# Editing a nanobody against a HicA family toxin

The starting design was a 125-residue nanobody set against a type II toxin-antitoxin HicA family toxin from Burkholderia cepacia, gripping it mainly through CDR2 and CDR3. All structures and binding effects here were inferred by computation, not observed. Numbering runs sequentially along each chain, without an antibody scheme.

Target: MKTKHARTLSAIYTKPTLGGIVFADIEALVVALGGSIHEGAGSRIAFELNGTRRYLHRPHPGKEAKRYQVEDVRDWFNEMGIKP

Starting nanobody: QVQLVESGGGSVQAGGSLRLSCAASGTISSFFLVGWFRQAPGKEREGVAALIIELEITYYADSVKGRFTVSLDNAKNTVYLQMNSLKPEDTALYYCAAVSKKVSFHLRESNYDYWGQGTQVTVSA

Computed backbone of the complex, before any changes:
């Protein structure tokens, strides 16, 4: 059985882009990969991994990442060569 | 003290394949990351590929993406590097390395604490 993090990574790569991925699960995946989450003002955050950063906003209200955010994270992971 | 032993190196013609093995003396599942590095004559050692052990998620340098595959055999305590479509530029001494602590740069050699002695791969035109 794949781990929750492996399932999250697979979900990020699912096309057409899913609308139900919990943003906190993406954060947890980044940390599990060895990355860092940097807090900014308000809802702003930055993911950092392998010397690169990606800037996002945590959803509010609600918990789910917007599709464009999932696509942005997918593109970022693909640029780094991180694949399911 | 953990030791890593690489094997599977050799000479092949361009277009050929080789599979390298990295056997760990301790439990390989105790590592966060196992990586493959290589050093061609006169060049700096460079990261090739890495595997996050628990997640079995892989990273690849652009120069090998699509041609090389890292895999884990937990039962044999061994990580493999399958190298396909080999090119003369892949000629190098290949090292296996590992680190137990979580690190955010997966192909940075200075983050790796345990190193093997290397196995030679030679790809002729």
């Amino acid at each position: 059985m794949k781990t929750k993090h492996a399932r999250t990574l697979s979900a990020i790569y699912t096309k057409p882009t899913l609308g139900g991925i919990v943003f906190a699960d993406i954060e947890a995946l980044v940390v599990a990969l060895g990355g860092s989450i940097h807090e900014g003002a308000g809802s702003r955050i930055a993911f950092e991994l392998n010397g690169t950063r990606r800037y996002l906003h945590r959803p509010h209200p609600g918990k789910e990442a917007k599709r464009y955010q999932v696509e942005d994270v997918r593109d970022w992971f693909n640029e780094m060569g991180i694949k399911p | 003290q953990v030791q890593l032993v690489e094997s599977g190196g050799g000479s092949v013609q361009a277009g050929g394949s080789l599979r390298l093995s990295c056997a760990a003396s301790g439990t390989i599942s105790s590592f966060f990351l196992v990586g493959w590095f290589r050093q061609a004559p006169g060049k700096e050692r460079e990261g090739v590929a890495a595997l996050i052990i628990e997640l079995e998620i892989t990273y690849y340098a652009d120069s090998v993406k699509g041609r090389f595959t890292v895999s884990l055999d937990n039962a044999k305590n061994t990580v493999y590097l399958q190298m396909n479509s080999l090119k003369p530029e892949d000629t190098a001494l290949y090292y296996c390395a590992a680190v137990s602590k979580k690190v955010s740069f997966h192909l940075r050699e200075s983050n790796y604490d345990y190193w093997g002695q290397g196995t030679q791969v030679t790809v002729s035109a």

In CDR2, Ile52, Leu55 and Ile57 covered a helical target patch including His5, Leu9, Ala32 and Leu33, while Tyr59 rested on target Ile82. In CDR3, Lys102 hydrogen-bonded to the backbone of target Val31, and Ser104, Phe105 and His106 gathered around target Asn50.

## Step 1: Ser104 to Tyr

Ser104 to Tyr versus the working design, initially the starting sequence: predicted advantage to the working design. Serine had shared a backbone hydrogen bond with target Asn50, but the variant could not be placed reliably. A bulky ring may not fit so close to the target.

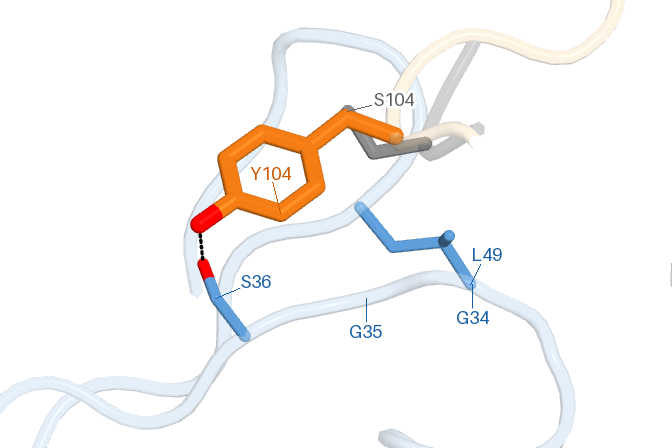
Ser104 to Tyr near target Gly34, Gly35, Ser36 and Leu49, with the old side chain gray, the new orange and the target blue. In every panel, a dashed line is a polar contact in that particular model; the text goes by what most predictions agree on, which may be fewer bonds.

## Step 2: Phe32 to Ser

Phe32 to Ser impaired predicted binding. This CDR1 ring only grazed target Ala32, Leu33 and Gly34, yet no dependable binding mode emerged without it. Perhaps it braced the neighbouring loops.

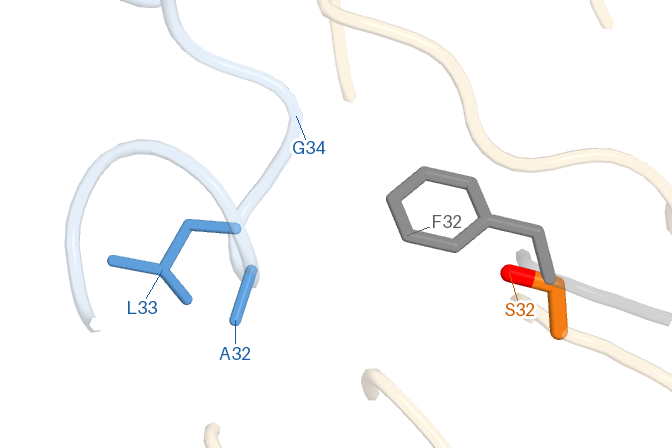
Phe32 to Ser beside target Ala32, Leu33 and Gly34.

## Step 3: Ile52 to Met, His106 to Leu

With Ile52 to Met and His106 to Leu, the nanobody was predicted to perform worse, and its placement became uncertain. Ile52 had touched target Leu33, while His106 had hydrogen-bonded to Leu33 and Asn50. Leucine's side chain cannot hydrogen-bond, but either edit could have been responsible.

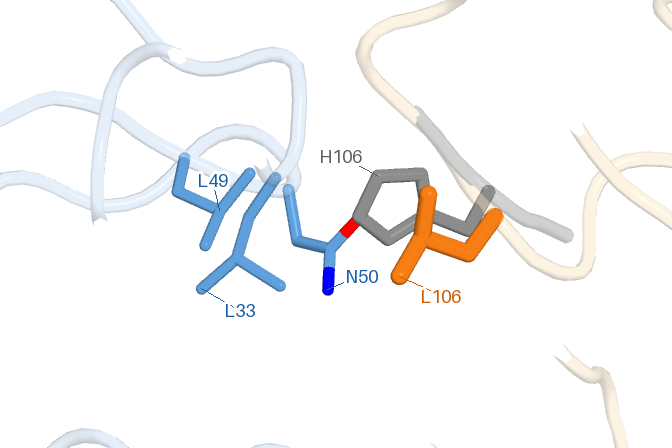
His106 to Leu with target Leu33, Leu49 and Asn50.

## Step 4: Ile52 to Trp, His106 to Asn

For Ile52 to Trp with His106 to Asn, the predicted call was reduced binding, again without a trustworthy pose. Tryptophan might have crowded target Leu33, or asparagine might have lacked histidine's reach.

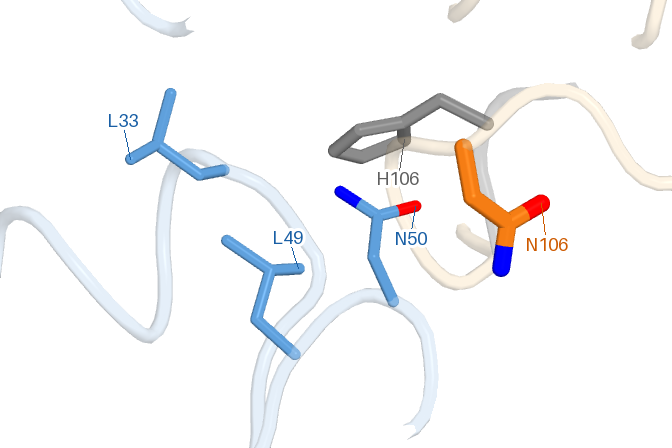
His106 to Asn, overlaid on the earlier pose, with target Leu33, Leu49 and Asn50.

## Step 5: Leu107 to Gly

Leu107 to Gly lost to the working design in predicted binding and left the pose unresolved. Leucine had merely brushed target Asn50, so contacts explain little. Glycine may have loosened CDR3.

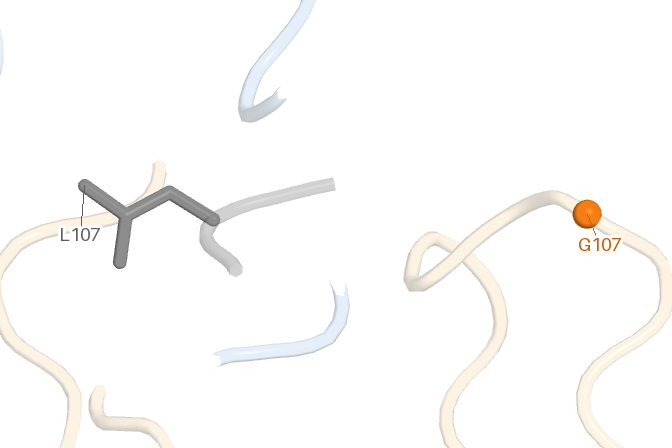
Leu107 to Gly, overlaid on the earlier pose, with no target residue close enough to draw.

## Step 6: Leu55 to Met

Leu55 to Met left predicted binding about unchanged. Methionine kept target His5 and Ala32 and traded Thr3 for Leu33, apparently an even exchange between flexible hydrophobic side chains. Leucine stayed.

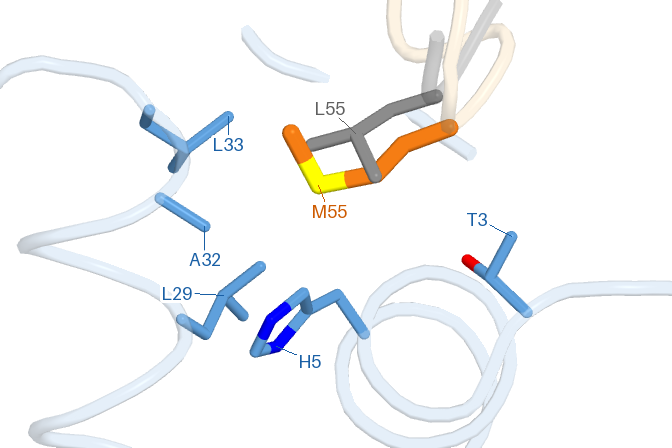
Leu55 to Met among target Thr3, His5, Leu29, Ala32 and Leu33.

## Step 7: Ile52 to Phe, Val103 to Ala

The form with Ile52 to Phe and Val103 to Ala performed better in the prediction and became the working design. Phenylalanine still lay against target Leu33, plausibly covering more of it, and position 103 remained marginal. Binder Tyr59 and Tyr60 gained contacts with target Gly81 and Lys83, respectively. This step alone could not apportion the credit.

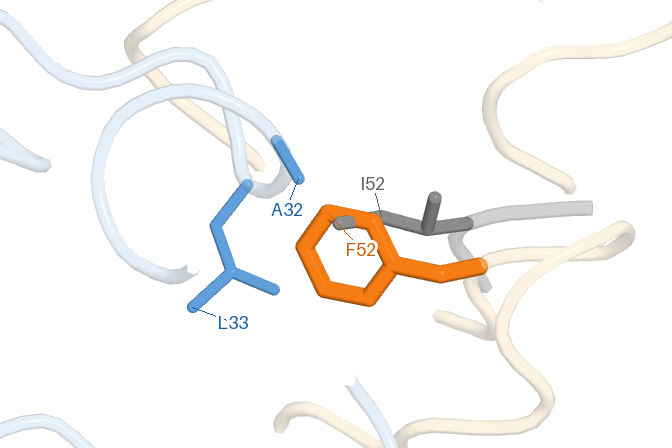
Ile52 to Phe beside target Ala32 and Leu33.

## Step 8: Phe105 to Ala

The call on Phe105 to Ala was weaker predicted binding. The ring had covered target Asn50 and Gly51, whereas alanine hardly reached Asn50. New CDR2 contacts with target Ala6 and Met80 apparently could not compensate.

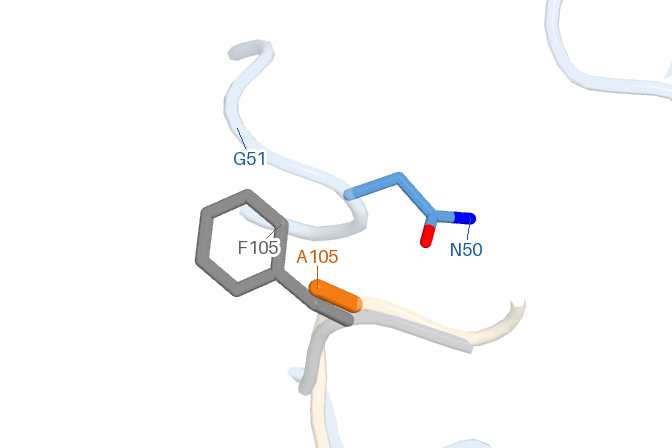
Phe105 to Ala beside target Asn50 and Gly51.

## Step 9: Phe32 to Met, Ala103 to Leu

Phe32 to Met plus Ala103 to Leu gave the predicted advantage to the working design. Phe32 had by now settled against target Leu33, but methionine found no lasting contact, and Leu103 remained peripheral. Losing the ring would fit step 2, though the paired edit prevents a firm assignment.

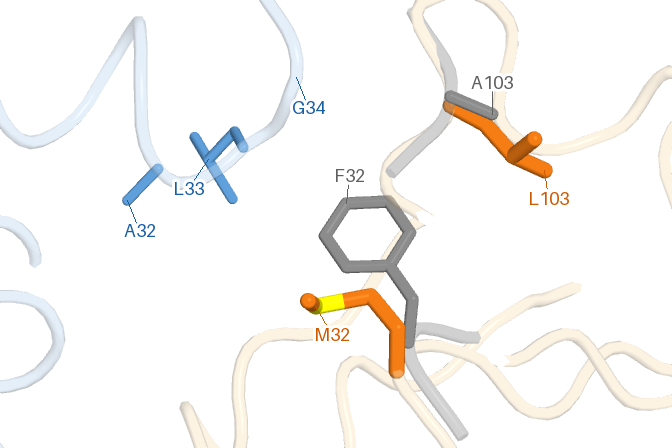
Phe32 to Met and Ala103 to Leu near target Ala32, Leu33 and Gly34.

## Step 10: Thr58 to Ser

Thr58 to Ser improved predicted binding and was kept. Serine preserved the backbone pairing with target Lys83 but dropped threonine's additional hydrogen bond. Meanwhile, binder Ile57 reached target Ala6, and Tyr59 bonded to the backbone of target Met80. Removing a methyl may have let CDR2 sit closer.

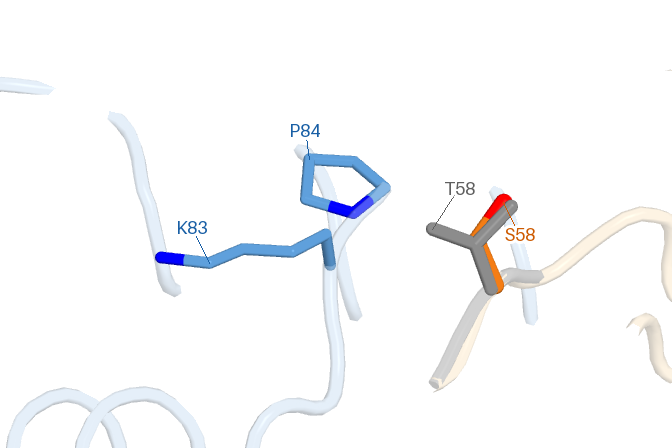
Thr58 to Ser beside target Lys83 and Pro84.

## Step 11: Leu55 to Ile

The Leu55 to Ile form was predicted to perform worse. It retained target His5 but lost Ala32, and binder Phe32 slipped off target Leu33. Since methionine was tolerated, branching next to the backbone may be the problem.

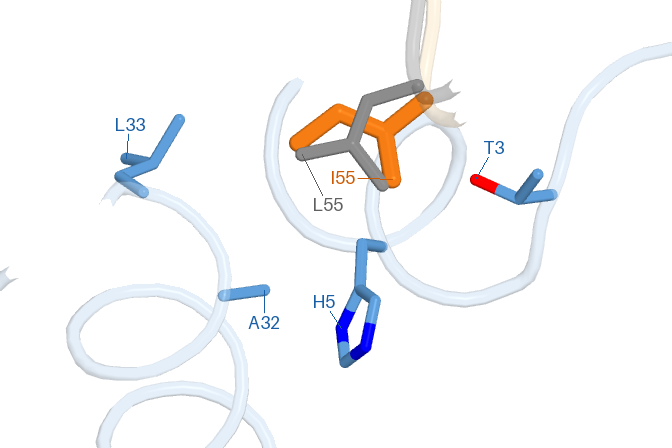
Leu55 to Ile among target Thr3, His5, Ala32 and Leu33.

## Step 12: Phe52 to Tyr

For Phe52 to Tyr, the prediction was sharply reduced binding. Tyrosine kept the packing on target Leu33 and added a hydrogen bond to its backbone, but binder Phe32, Tyr59 and Lys65 each lost a contact. Accommodating the hydroxyl may have shifted the interface.

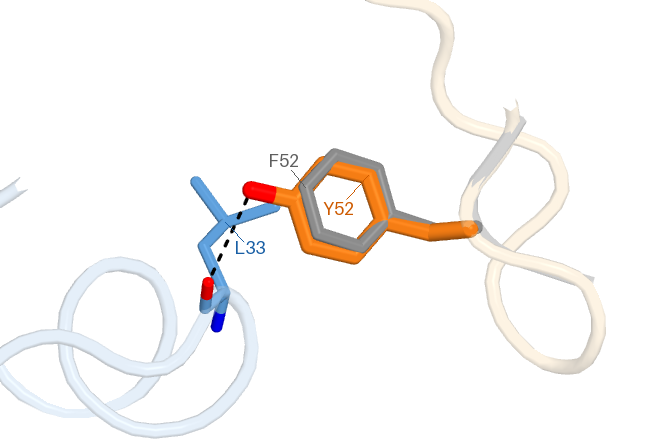
Phe52 to Tyr against target Leu33.

## Step 13: Ser104 to Leu

Ser104 to Leu trailed the working design by a wide predicted margin. The backbone bond to target Asn50 survived and leucine reached Leu49, but binder Phe32 and His106 lost packing on target Leu33, and Ile57 left target Ala6. As with tyrosine, bulk here seemed disruptive.

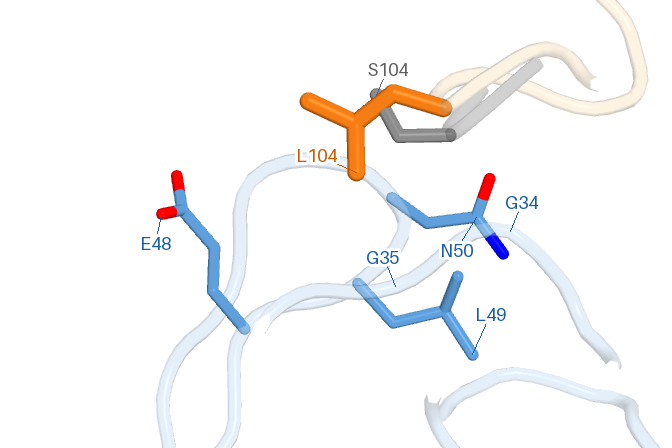
Ser104 to Leu near target Gly34, Gly35, Glu48, Leu49 and Asn50.

## Step 14: Ala103 to Val

Ala103 to Val improved predicted binding, so the original valine was carried forward. Both residues only skimmed target Leu33 and Gly34, and the Ala6 and Met80 contacts from step 10 disappeared, so contacts do not explain the gain. The reversal suggests that Phe52 drove step 7.

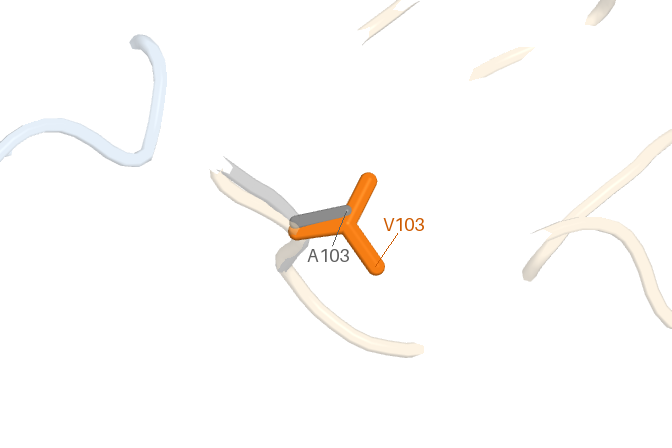
Ala103 to Val, with no target residue close enough to draw.

## Step 15: Tyr59 to His

The Tyr59 to His form outperformed the working design in the prediction and replaced it. Histidine kept target Gly81 and Ile82, gave up packing on Asn50 and Met80, and hydrogen-bonded to the Met80 backbone. Binder Ile57 regained target Ala6. The smaller polar ring may fit this edge more comfortably.

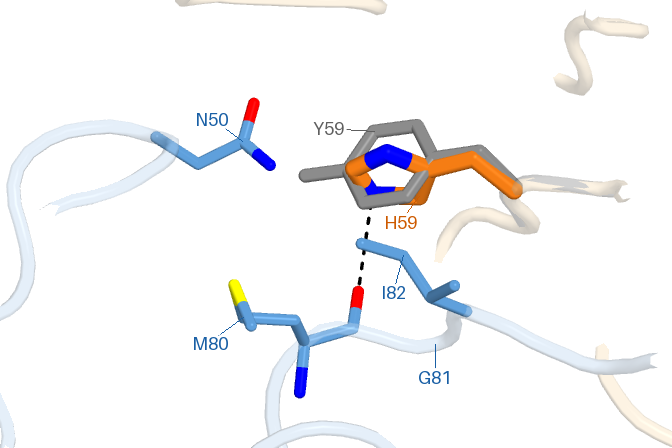
Tyr59 to His with target Asn50, Met80, Gly81 and Ile82.

## Step 16: Ser58 to Trp, His59 to Tyr

The predicted call on Ser58 to Trp with His59 to Tyr was much weaker binding. Hydrogen bonds to target Lys83 and Met80 persisted, while tryptophan added packing on Pro84 and tyrosine on Met80, so no lost contact explains it. Undoing step 15 probably cost something, and bulk at 58 may have cost more.

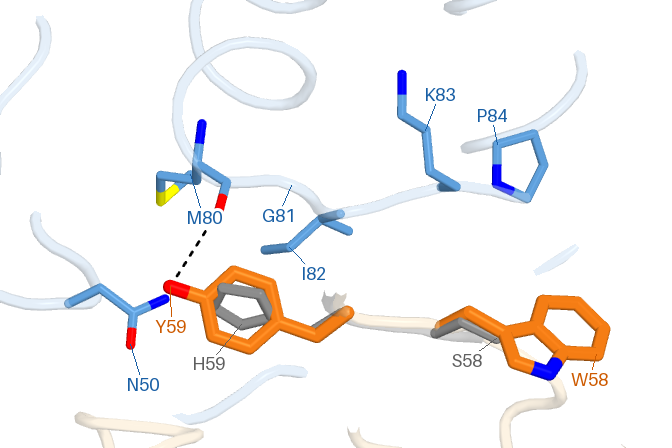
Ser58 to Trp and His59 to Tyr with target Asn50, Met80, Gly81, Ile82, Lys83 and Pro84.

## Step 17: His106 to Tyr

His106 to Tyr left the working design far ahead in predicted binding. Tyrosine held the bond to target Leu33 and reached Ile82, but lost the hydrogen bonds to Asn50. Binder Phe32 and His59 also lost packing. Histidine seems to offer both the size and the polarity this spot needs.

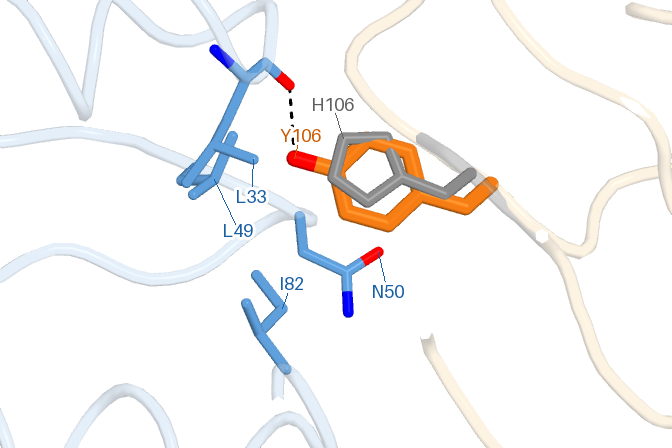
His106 to Tyr with target Leu33, Leu49, Asn50 and Ile82.

## What this target wants from a binder

The best design came from step 15 and carried Ile52 to Phe, Thr58 to Ser and Tyr59 to His. It had a confidently modelled interface and was predicted to bind far better than the start.

Final nanobody: QVQLVESGGGSVQAGGSLRLSCAASGTISSFFLVGWFRQAPGKEREGVAALFIELEISHYADSVKGRFTVSLDNAKNTVYLQMNSLKPEDTALYYCAAVSKKVSFHLRESNYDYWGQGTQVTVSA

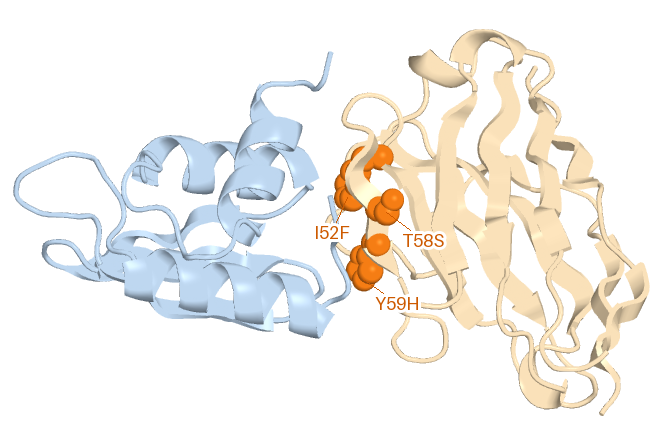
The final complex, with the target pale blue, the binder pale orange and the changed side chains as orange spheres.

The predictions favor hydrophobic cover around target Leu33: phenylalanine at binder positions 32 and 52, leucine or methionine at 55, and the unvaried Ile57. Along target Met80 to Lys83, they favor a small Ser58 and a polar His59, with framework Tyr60 adding backbone pairing. Around target Asn50, they favor a small Ser104, an aromatic Phe105 and a hydrogen-bonding His106, supported by Val103 and Leu107, while Lys102 holds the backbone of target Val31.

They disfavor bulk at 104 and probably 58, a hydroxyl on the ring at 52, isoleucine at 55, trimming 32, 105 or 107, and replacing His106. Added contacts repeatedly accompanied worse predicted binding, so judge each edit by what the rest of the interface keeps.